User: What is the target, and where does the binder sit on it?

Target: MGRSLKETVLTEEKSYTIADIYAMADGEHAELIDGQIYAMSPPSFTHQKISRELFFHIVSYIKKNGGNCEVLAAPFAVFLNNDEKNYLEPDISVICDTSKLDEQGCHGAPDWIIEIVSPSSRSRDYMKKMLKYGTAGVREYWIVDPEKRQVTVYGFEKETMEQYAFGEEICVGIFADLSICLL

Starting binder: MRKLSEEEFEKLMEAFEKVVTKGPSDEDIDFVLDFLDKSDDGANPPKPYRLVKRYLEREAERRERRAERR

Structure prediction before any mutation:
Amino acid sequence: MGRSLKETVLTEEKSYTIADIYAMADGEHAELIDGQIYAMSPPSFTHQKISRELFFHIVSYIKKNGGNCEVLAAPFAVFLNNDEKNYLEPDISVICDTSKLDEQGCHGAPDWIIEIVSPSSRSRDYMKKMLKYGTAGVREYWIVDPEKRQVTVYGFEKETMEQYAFGEEICVGIFADLSICLL
Amino acid sequence: MRKLSEEEFEKLMEAFEKVVTKGPSDEDIDFVLDFLDKSDDGANPPKPYRLVKRYLEREAERRERRAERR
């Protein structure tokens, strides 16, 4: 995600729904968190390079190990709470309960969400997302910060938070033998 | 955990930002832990709140051990 979320939290009187997301102009993307709309901007080259590397490692692992999980890169809709007030497009979503998937997106919480932040991102907004994802049933949440060269890993099942530098091996909590190292 | 007012929620988010980004002061840690304790209603709080509390408790304990070695 390469956008600042602060730009769209301005209308306390109005609560938006997923229908409002669908009414947006073609090519415009936004997220909806508890009825508040957050505009998205195109991602940077650095963002896309990291997203590509993460996606490659994850899809390769899944194919090699014969699992039923799906990995999807943005744009991909996550209807996190199965309501009309929450609509997310995480950079990478891993879903192991494929009954949540249809042609519109993921209905309910993915097992693992990865978000790649930009220099304009606010830590407060990612804290709100961490709370939202963990409460909804996401099992693992990664915040990848290319500027700080740091990965924060929230393991909701073990109730842990760990931080890693790029160059360190990161054991993925939901997969027994997958480790990822970002350079 | 009891339901928070919008003002209380915003204060908590500001404090969470400080404690999970880098270099929180002992006062920042104490504030968040005190806030979570005062918000306790005896029910199991959602997993992400438990996660933050456990993380900060470990950090506070680690800092006390370091101070005692001096």
């Amino acid at each position: 995600m390469g956008r600042s979320l602060k730009e769209t939290v301005l209308t306390e009187e109005k609560s938006y729904t997923i229908a409002d997301i669908y009414a947006m102009a073609d090519g415009e993307h936004a997220e909806l968190i508890d009825g508040q709309i957050y505009a998205m901007s195109p991602p940077s080259f650095t963002h896309q390079k990291i997203s590509r590397e993460l996606f490659f490692h994850i899809v390769s692992y899944i194919k090699k190990n014969g699992g039923n999980c799906e990995v999807l890169a943005a744009p991909f809709a996550v209807f996190l709470n199965n309501d009309e007030k929450n609509y997310l497009e995480p950079d990478i979503s891993v879903i192991c309960d494929t009954s949540k998937l249809d042609e519109q997106g993921c209905h309910g919480a993915p097992d693992w969400i990865i978000e790649i932040v930009s220099p304009s991102s606010r830590s407060r907004d990612y804290m709100k997302k961490m709370l939202k994802y963990g409460t909804a049933g996401v099992r693992e949440y990664w915040i990848v910060d290319p500027e700080k060269r740091q990965v924060t890993v929230y393991g909701f099942e073990k109730e842990t938070m760990e931080q890693y530098a790029f160059g360190e091996e990161i054991c993925v909590g939901i997969f027994a033998d997958l480790s990822i190292c970002l350079l | 955990m009891r339901k928070l007012s919008e003002e209380e929620f915003e204060k908590l988010m500001e404090a969470f930002e400080k404690v999970v980004t880098k270099g929180p002061s002992d006062e920042d840690i104490d504030f968040v832990l005190d806030f979570l304790d005062k918000s306790d209603d005896g029910a199991n709080p959602p997993k992400p709140y438990r996660l933050v509390k456990r993380y900060l408790e470990r950090e506070a304990e680690r800092r006390e051990r370091r101070a005692e070695r001096r």

Model: It is a bacterial protein with a putative restriction endonuclease domain. The site combines a target helix, carrying Arg124, Met127, Lys128 and Leu131, with a neighbouring stretch that includes Phe156, Glu159 and Met161. The 70-residue minibinder meets it mainly through its first and third helices. All structures and binding effects here are computed, not measured in a laboratory.

User: The first step changes the binder's lysine 22 to aspartate. What happens?

Model: Predicted binding is about the same, so the starting design remains the template, the best so far. Lys22 sits in a loop without steady target contact, and aspartate only grazes the target's Lys148, apparently too lightly for the opposite charges to matter.

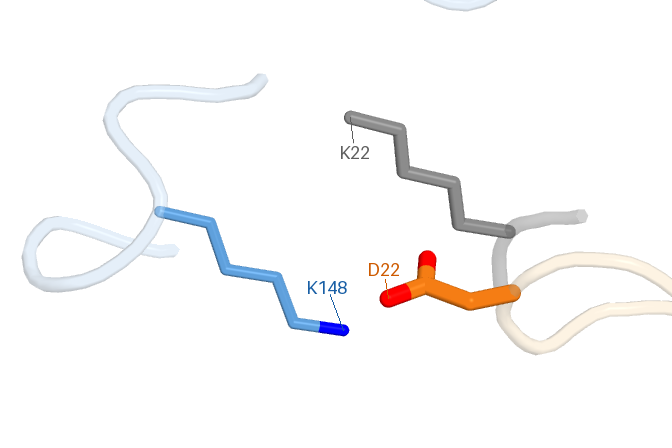
Lysine 22 to aspartate near the target's Lys148, with the old side chain gray, the new one orange and target residues blue. In every panel, a dashed line is a polar contact in that particular model; the text counts only contacts that most of the models share.

User: And glutamate 17 to proline?

Model: It comes out behind in the prediction and is dropped. Glu17, in the first helix, rests against the target's Ser123 and Arg124. Proline keeps those contacts and adds Met127, but it lacks a backbone hydrogen-bond donor and may strain the helix.

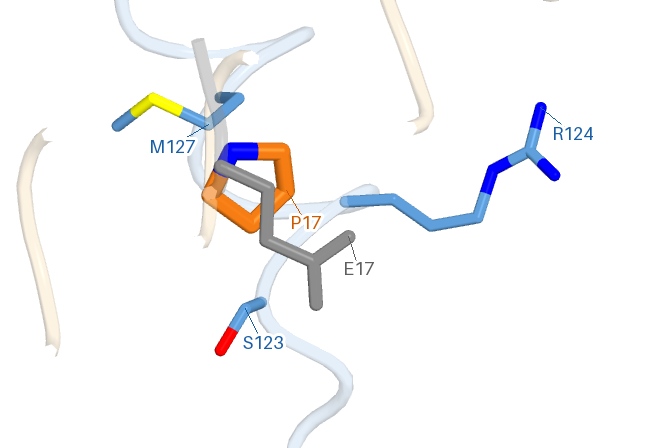
Glutamate 17 to proline, with the target's Ser123, Arg124 and Met127.

User: What about proline 48 to isoleucine?

Model: Predicted affinity decreases sharply, and the template stays. Pro48, early in the third helix, nestles against the target's Leu131, Gly134, Thr135 and Phe156. With isoleucine, the model cannot place the binder reliably. The compact ring probably fits where a branched chain does not, and proline suits the start of a helix.

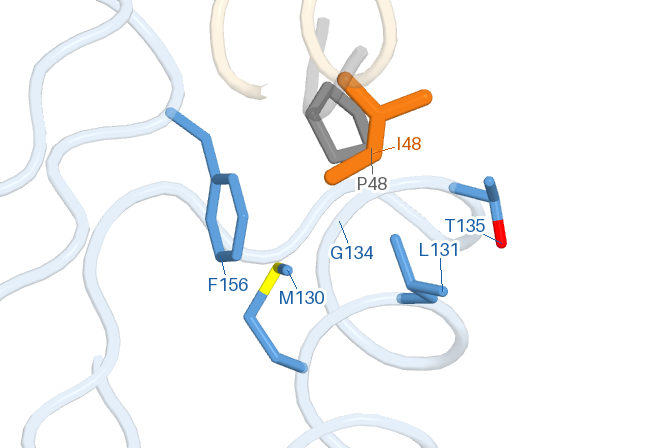
Proline 48 to isoleucine, with the target's Met130, Leu131, Gly134, Thr135 and Phe156.

User: Next are phenylalanine 9 to methionine, tyrosine 49 to histidine and arginine 54 to asparagine.

Model: This is expected to be a weaker binder and is not kept. Position 9, in the first helix, loses its packing against the target's Lys128 and Leu131. In the third helix, His49 only brushes Leu131, where tyrosine packed, and Asn54 gives up a salt bridge to the target's Glu159. The binder's Val19 gains contact with Met161, seemingly too little to compensate. No single change can be blamed.

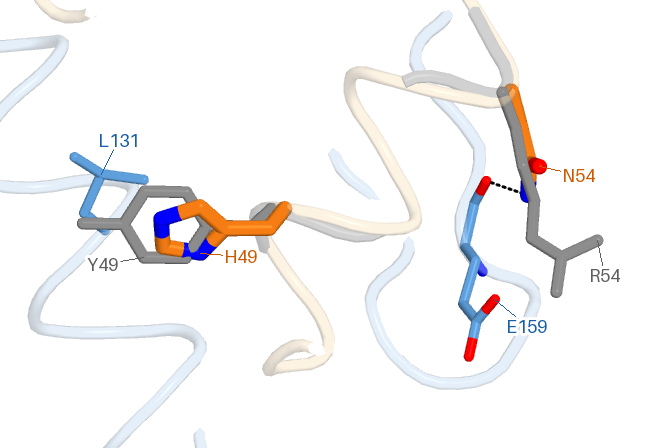
Arginine 54 to asparagine and tyrosine 49 to histidine, with the target's Leu131 and Glu159.

User: How about glutamate 10 to leucine, valine 20 to isoleucine and threonine 21 to glycine?

Model: The design falls far behind in the prediction, so these first-helix changes are discarded. Leucine cannot form Glu10's salt bridge with the target's Arg124. Ile20 meets the target's Met127 and Met161 as valine did, while position 21 trades a faint touch on Ser123 for one on Lys148. The binder also shifts. The lost charge pair and a helix loosened by glycine could both contribute.

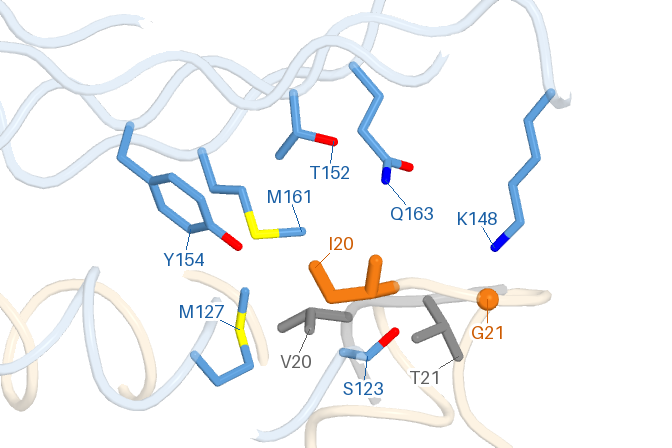
Valine 20 to isoleucine and threonine 21 to glycine, with target residues including Ser123, Met127, Lys148 and Met161.

User: What does arginine 54 to tyrosine do?

Model: Predicted binding is weaker, leaving the template unchanged. Tyrosine still lies against the target's Glu159 but forms no salt bridge, which suggests that positive charge is useful here.

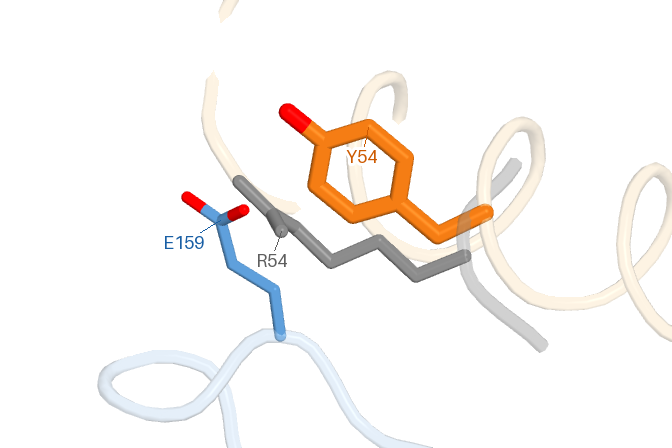
Arginine 54 to tyrosine, with the target's Glu159.

User: Now valine 20 to leucine, proline 48 to isoleucine and leucine 51 to isoleucine?

Model: By the model, this design is much less likely to bind, and it is set aside. No dependable pose emerges. In the template, Leu51 of the third helix packs against the target's Tyr154, Phe156, Glu159 and Thr160, and isoleucine might fit less well. But Ile48 alone already has this effect, so the other changes cannot be judged.

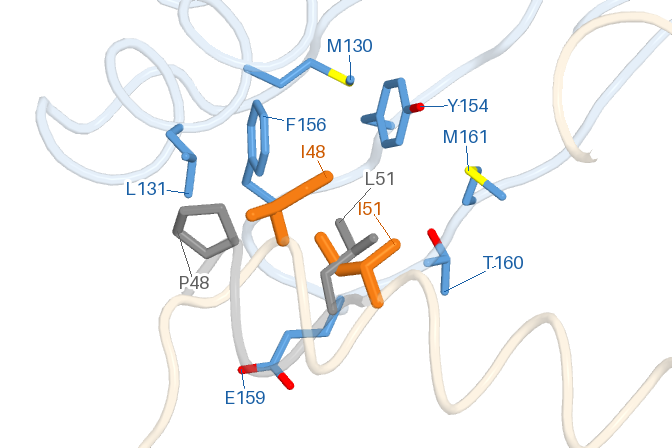
Leucine 51 and proline 48 each changed to isoleucine, with target residues including Leu131, Tyr154, Phe156 and Glu159.

User: What about glutamate 17 to valine, lysine 22 to aspartate and alanine 43 to lysine?

Model: The combination comes out ahead in the prediction and becomes the template. Val17 lies against the target's Ser123 and Arg124, as glutamate did, and loop positions 22 and 43 have no steady target contact before or after. The contacts do not explain the gain. Asp22 made little difference alone, but the credit here cannot be assigned.

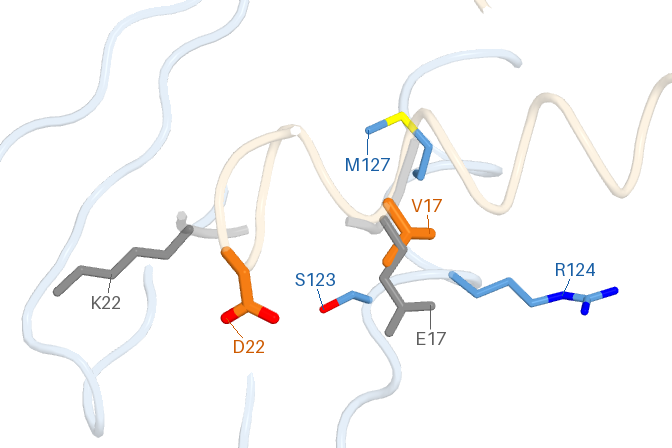
Glutamate 17 to valine and lysine 22 to aspartate, with the target's Ser123, Arg124 and Met127.

User: How does proline 48 to isoleucine fare on this template?

Model: Predicted binding is again far weaker, so proline stays. Here its ring sits against the target's Met130, Leu131, Gly134 and Phe156, while isoleucine leaves the placement uncertain. Being hydrophobic appears not to be enough.

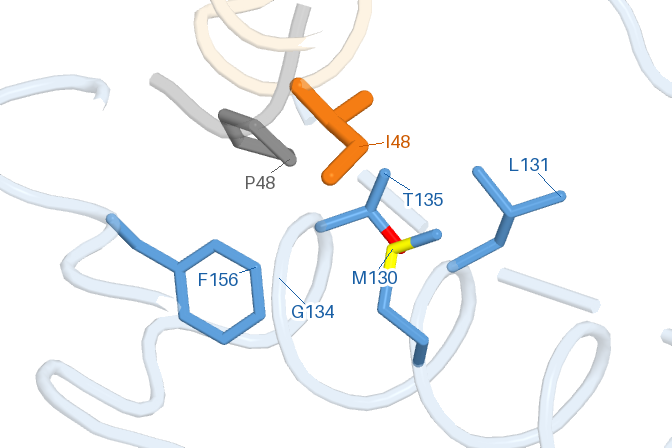
Proline 48 to isoleucine, with the target's Met130, Leu131, Gly134, Thr135 and Phe156.

User: And methionine 13 to glutamate, valine 17 to proline and tyrosine 49 to proline?

Model: Predicted affinity decreases greatly, and none is carried forward. The binder adopts a different pose. In the first helix, position 13 loses the target's Met127 and Lys128, and position 17 loses Ser123 and Arg124. Position 49 leaves Leu131 for the target's Tyr154, Glu159 and Thr160. A charge on a greasy face and new prolines within helices could each disrupt the fit.

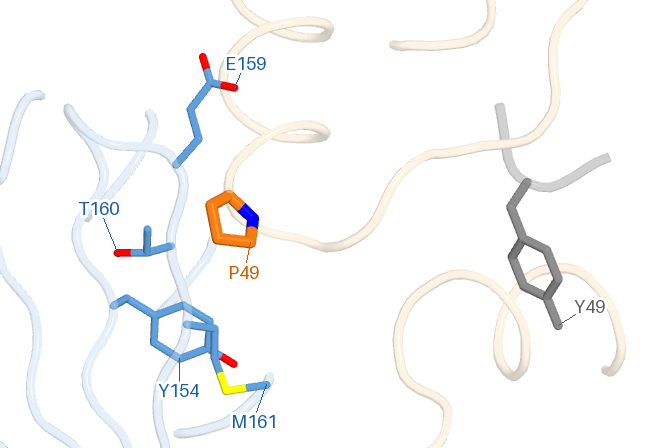
Tyrosine 49 to proline, with the old binder laid onto the new pose beside the target's Tyr154, Glu159, Thr160 and Met161.

User: What follows from lysine 47 to leucine, arginine 50 to histidine and arginine 54 to tyrosine?

Model: A much weaker binder is expected, with no trustworthy pose, so the template holds. In its third helix, Lys47 leans on the target's Phe156, and both arginines form salt bridges with Glu159. Removing all this positive charge may cost too much, though only Tyr54 has been tried separately.

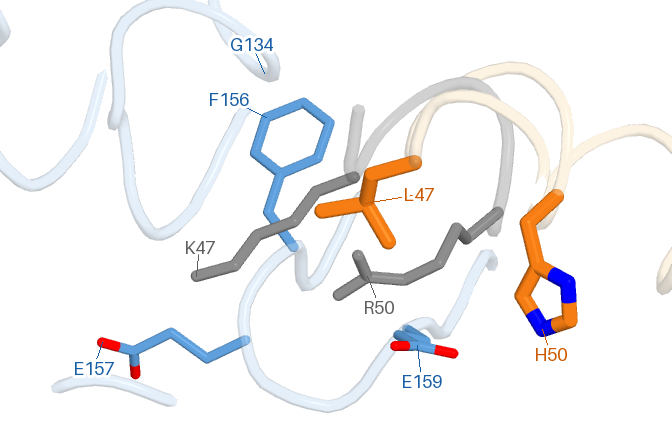
Lysine 47 to leucine and arginine 50 to histidine, with the target's Gly134, Phe156, Glu157 and Glu159.

User: Then glutamate 10 to aspartate, proline 46 to histidine and arginine 50 to tyrosine?

Model: These come out far behind in the prediction and are dropped. Asp10 preserves the salt bridge to the target's Arg124. However, loop position 46 loses the target's Thr135, and Tyr50 merely skims Glu159. The binder's Phe9 and Lys47 also lose Leu131 and Phe156, respectively. The loosening is widespread, and its source is not isolated.

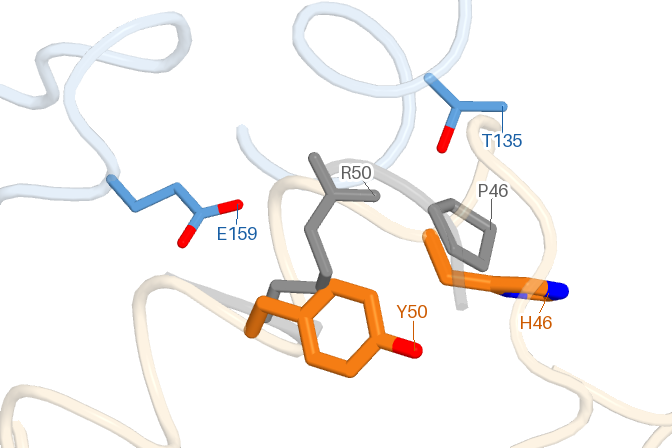
Arginine 50 to tyrosine and proline 46 to histidine, with the target's Thr135 and Glu159.

User: What about proline 48 to histidine?

Model: The model makes binding far less likely, and proline is retained. Its packing around the target's Leu131, Gly134 and Phe156 gives way to no reliable pose. Histidine and isoleucine differ in polarity but are both bulkier than proline, pointing to a need for its size or rigid backbone.

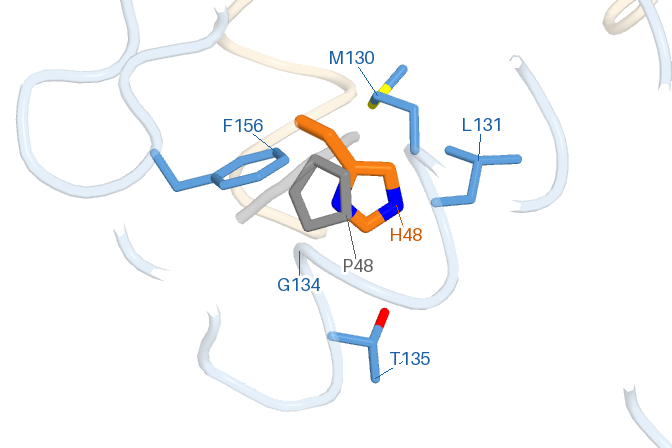
Proline 48 to histidine, with the target's Met130, Leu131, Gly134, Thr135 and Phe156.

User: And valine 20 to leucine by itself?

Model: Predicted affinity increases, making this the new template. Leucine meets the same target residues, Met127 and Met161, but reaches farther and generally suits helices better. It may seat the first helix more snugly: the binder's Phe9 gains packing against the target's Lys128, while its Glu10 and Glu14 gain salt bridges to Lys128 and Arg124, respectively.

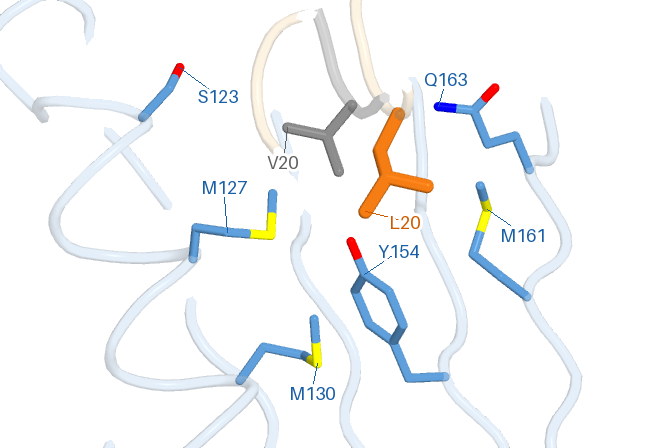
Valine 20 to leucine, with target residues including Met127, Met130, Tyr154 and Met161.

User: What does arginine 50 to methionine do?

Model: It comes out level in the prediction, so the template keeps arginine. The salt bridge to the target's Glu159 goes, and the binder shifts. Its Phe9 and Leu12 gain the target's Met127, and its Met13 trades Arg124 for Ser123, while its Glu10 loses the bridges to Arg124 and Lys128. New packing may offset the lost charge pairs, so Arg50 appears replaceable.

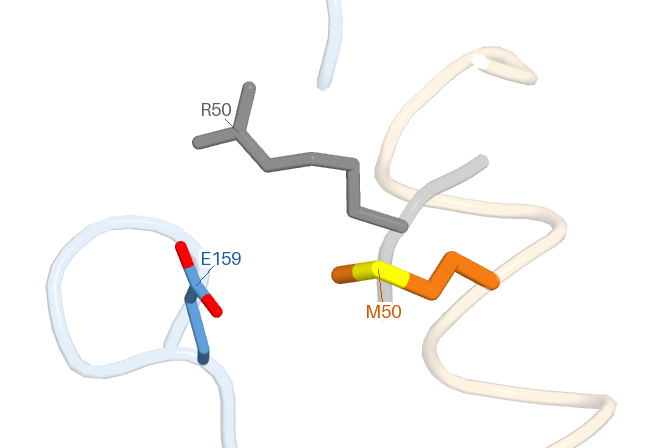
Arginine 50 to methionine, with the target's Glu159.

User: Which design is best overall?

Model: The one carrying glutamate 17 to valine, valine 20 to leucine, lysine 22 to aspartate and alanine 43 to lysine. Its predicted binding is far stronger than the starting design's, and its interface is confidently modelled.

Final binder: MRKLSEEEFEKLMEAFVKVLTDGPSDEDIDFVLDFLDKSDDGKNPPKPYRLVKRYLEREAERRERRAERR

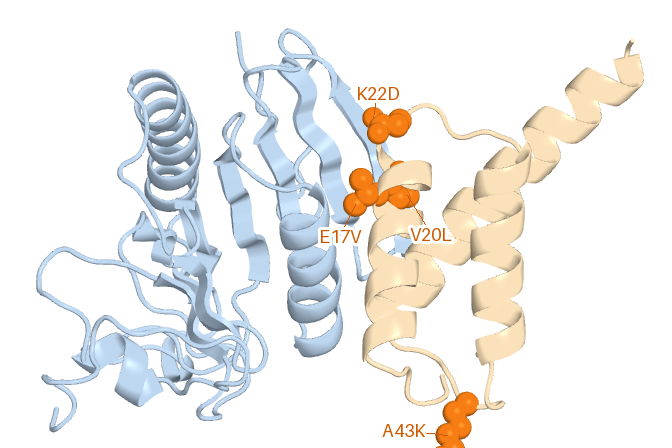
The final complex, with the target pale blue, the binder pale orange and side chains that differ from the start as orange spheres.

User: So what does this target want from a binder?

Model: The predictions favor a hydrophobic first-helix face, with Phe9, Met13, Phe16, Val17 and Leu20 covering the target's surface around Met127, Leu131 and Met161. Leu20 is the only gain traced to a single change. Alongside, the binder's acidic Glu10 and Glu14 pair with the target's basic Arg124, and Glu10 also with Lys128.

In the third helix, they favor compact Pro48 against the target's Leu131, Gly134 and Phe156, and positive Arg54 facing Glu159, while position 50 accepts arginine or methionine. The binder's Pro46, Lys47, Tyr49, Leu51 and Tyr55 complete the packing, though none is tested alone.

They argue against bulkier residues at binder position 48, proline at 17 and losing the charge at 54. Less certainly, since the evidence comes from combined changes, they disfavor charge at 13, glycine at 21, proline at 49 and a nonpolar residue at 10.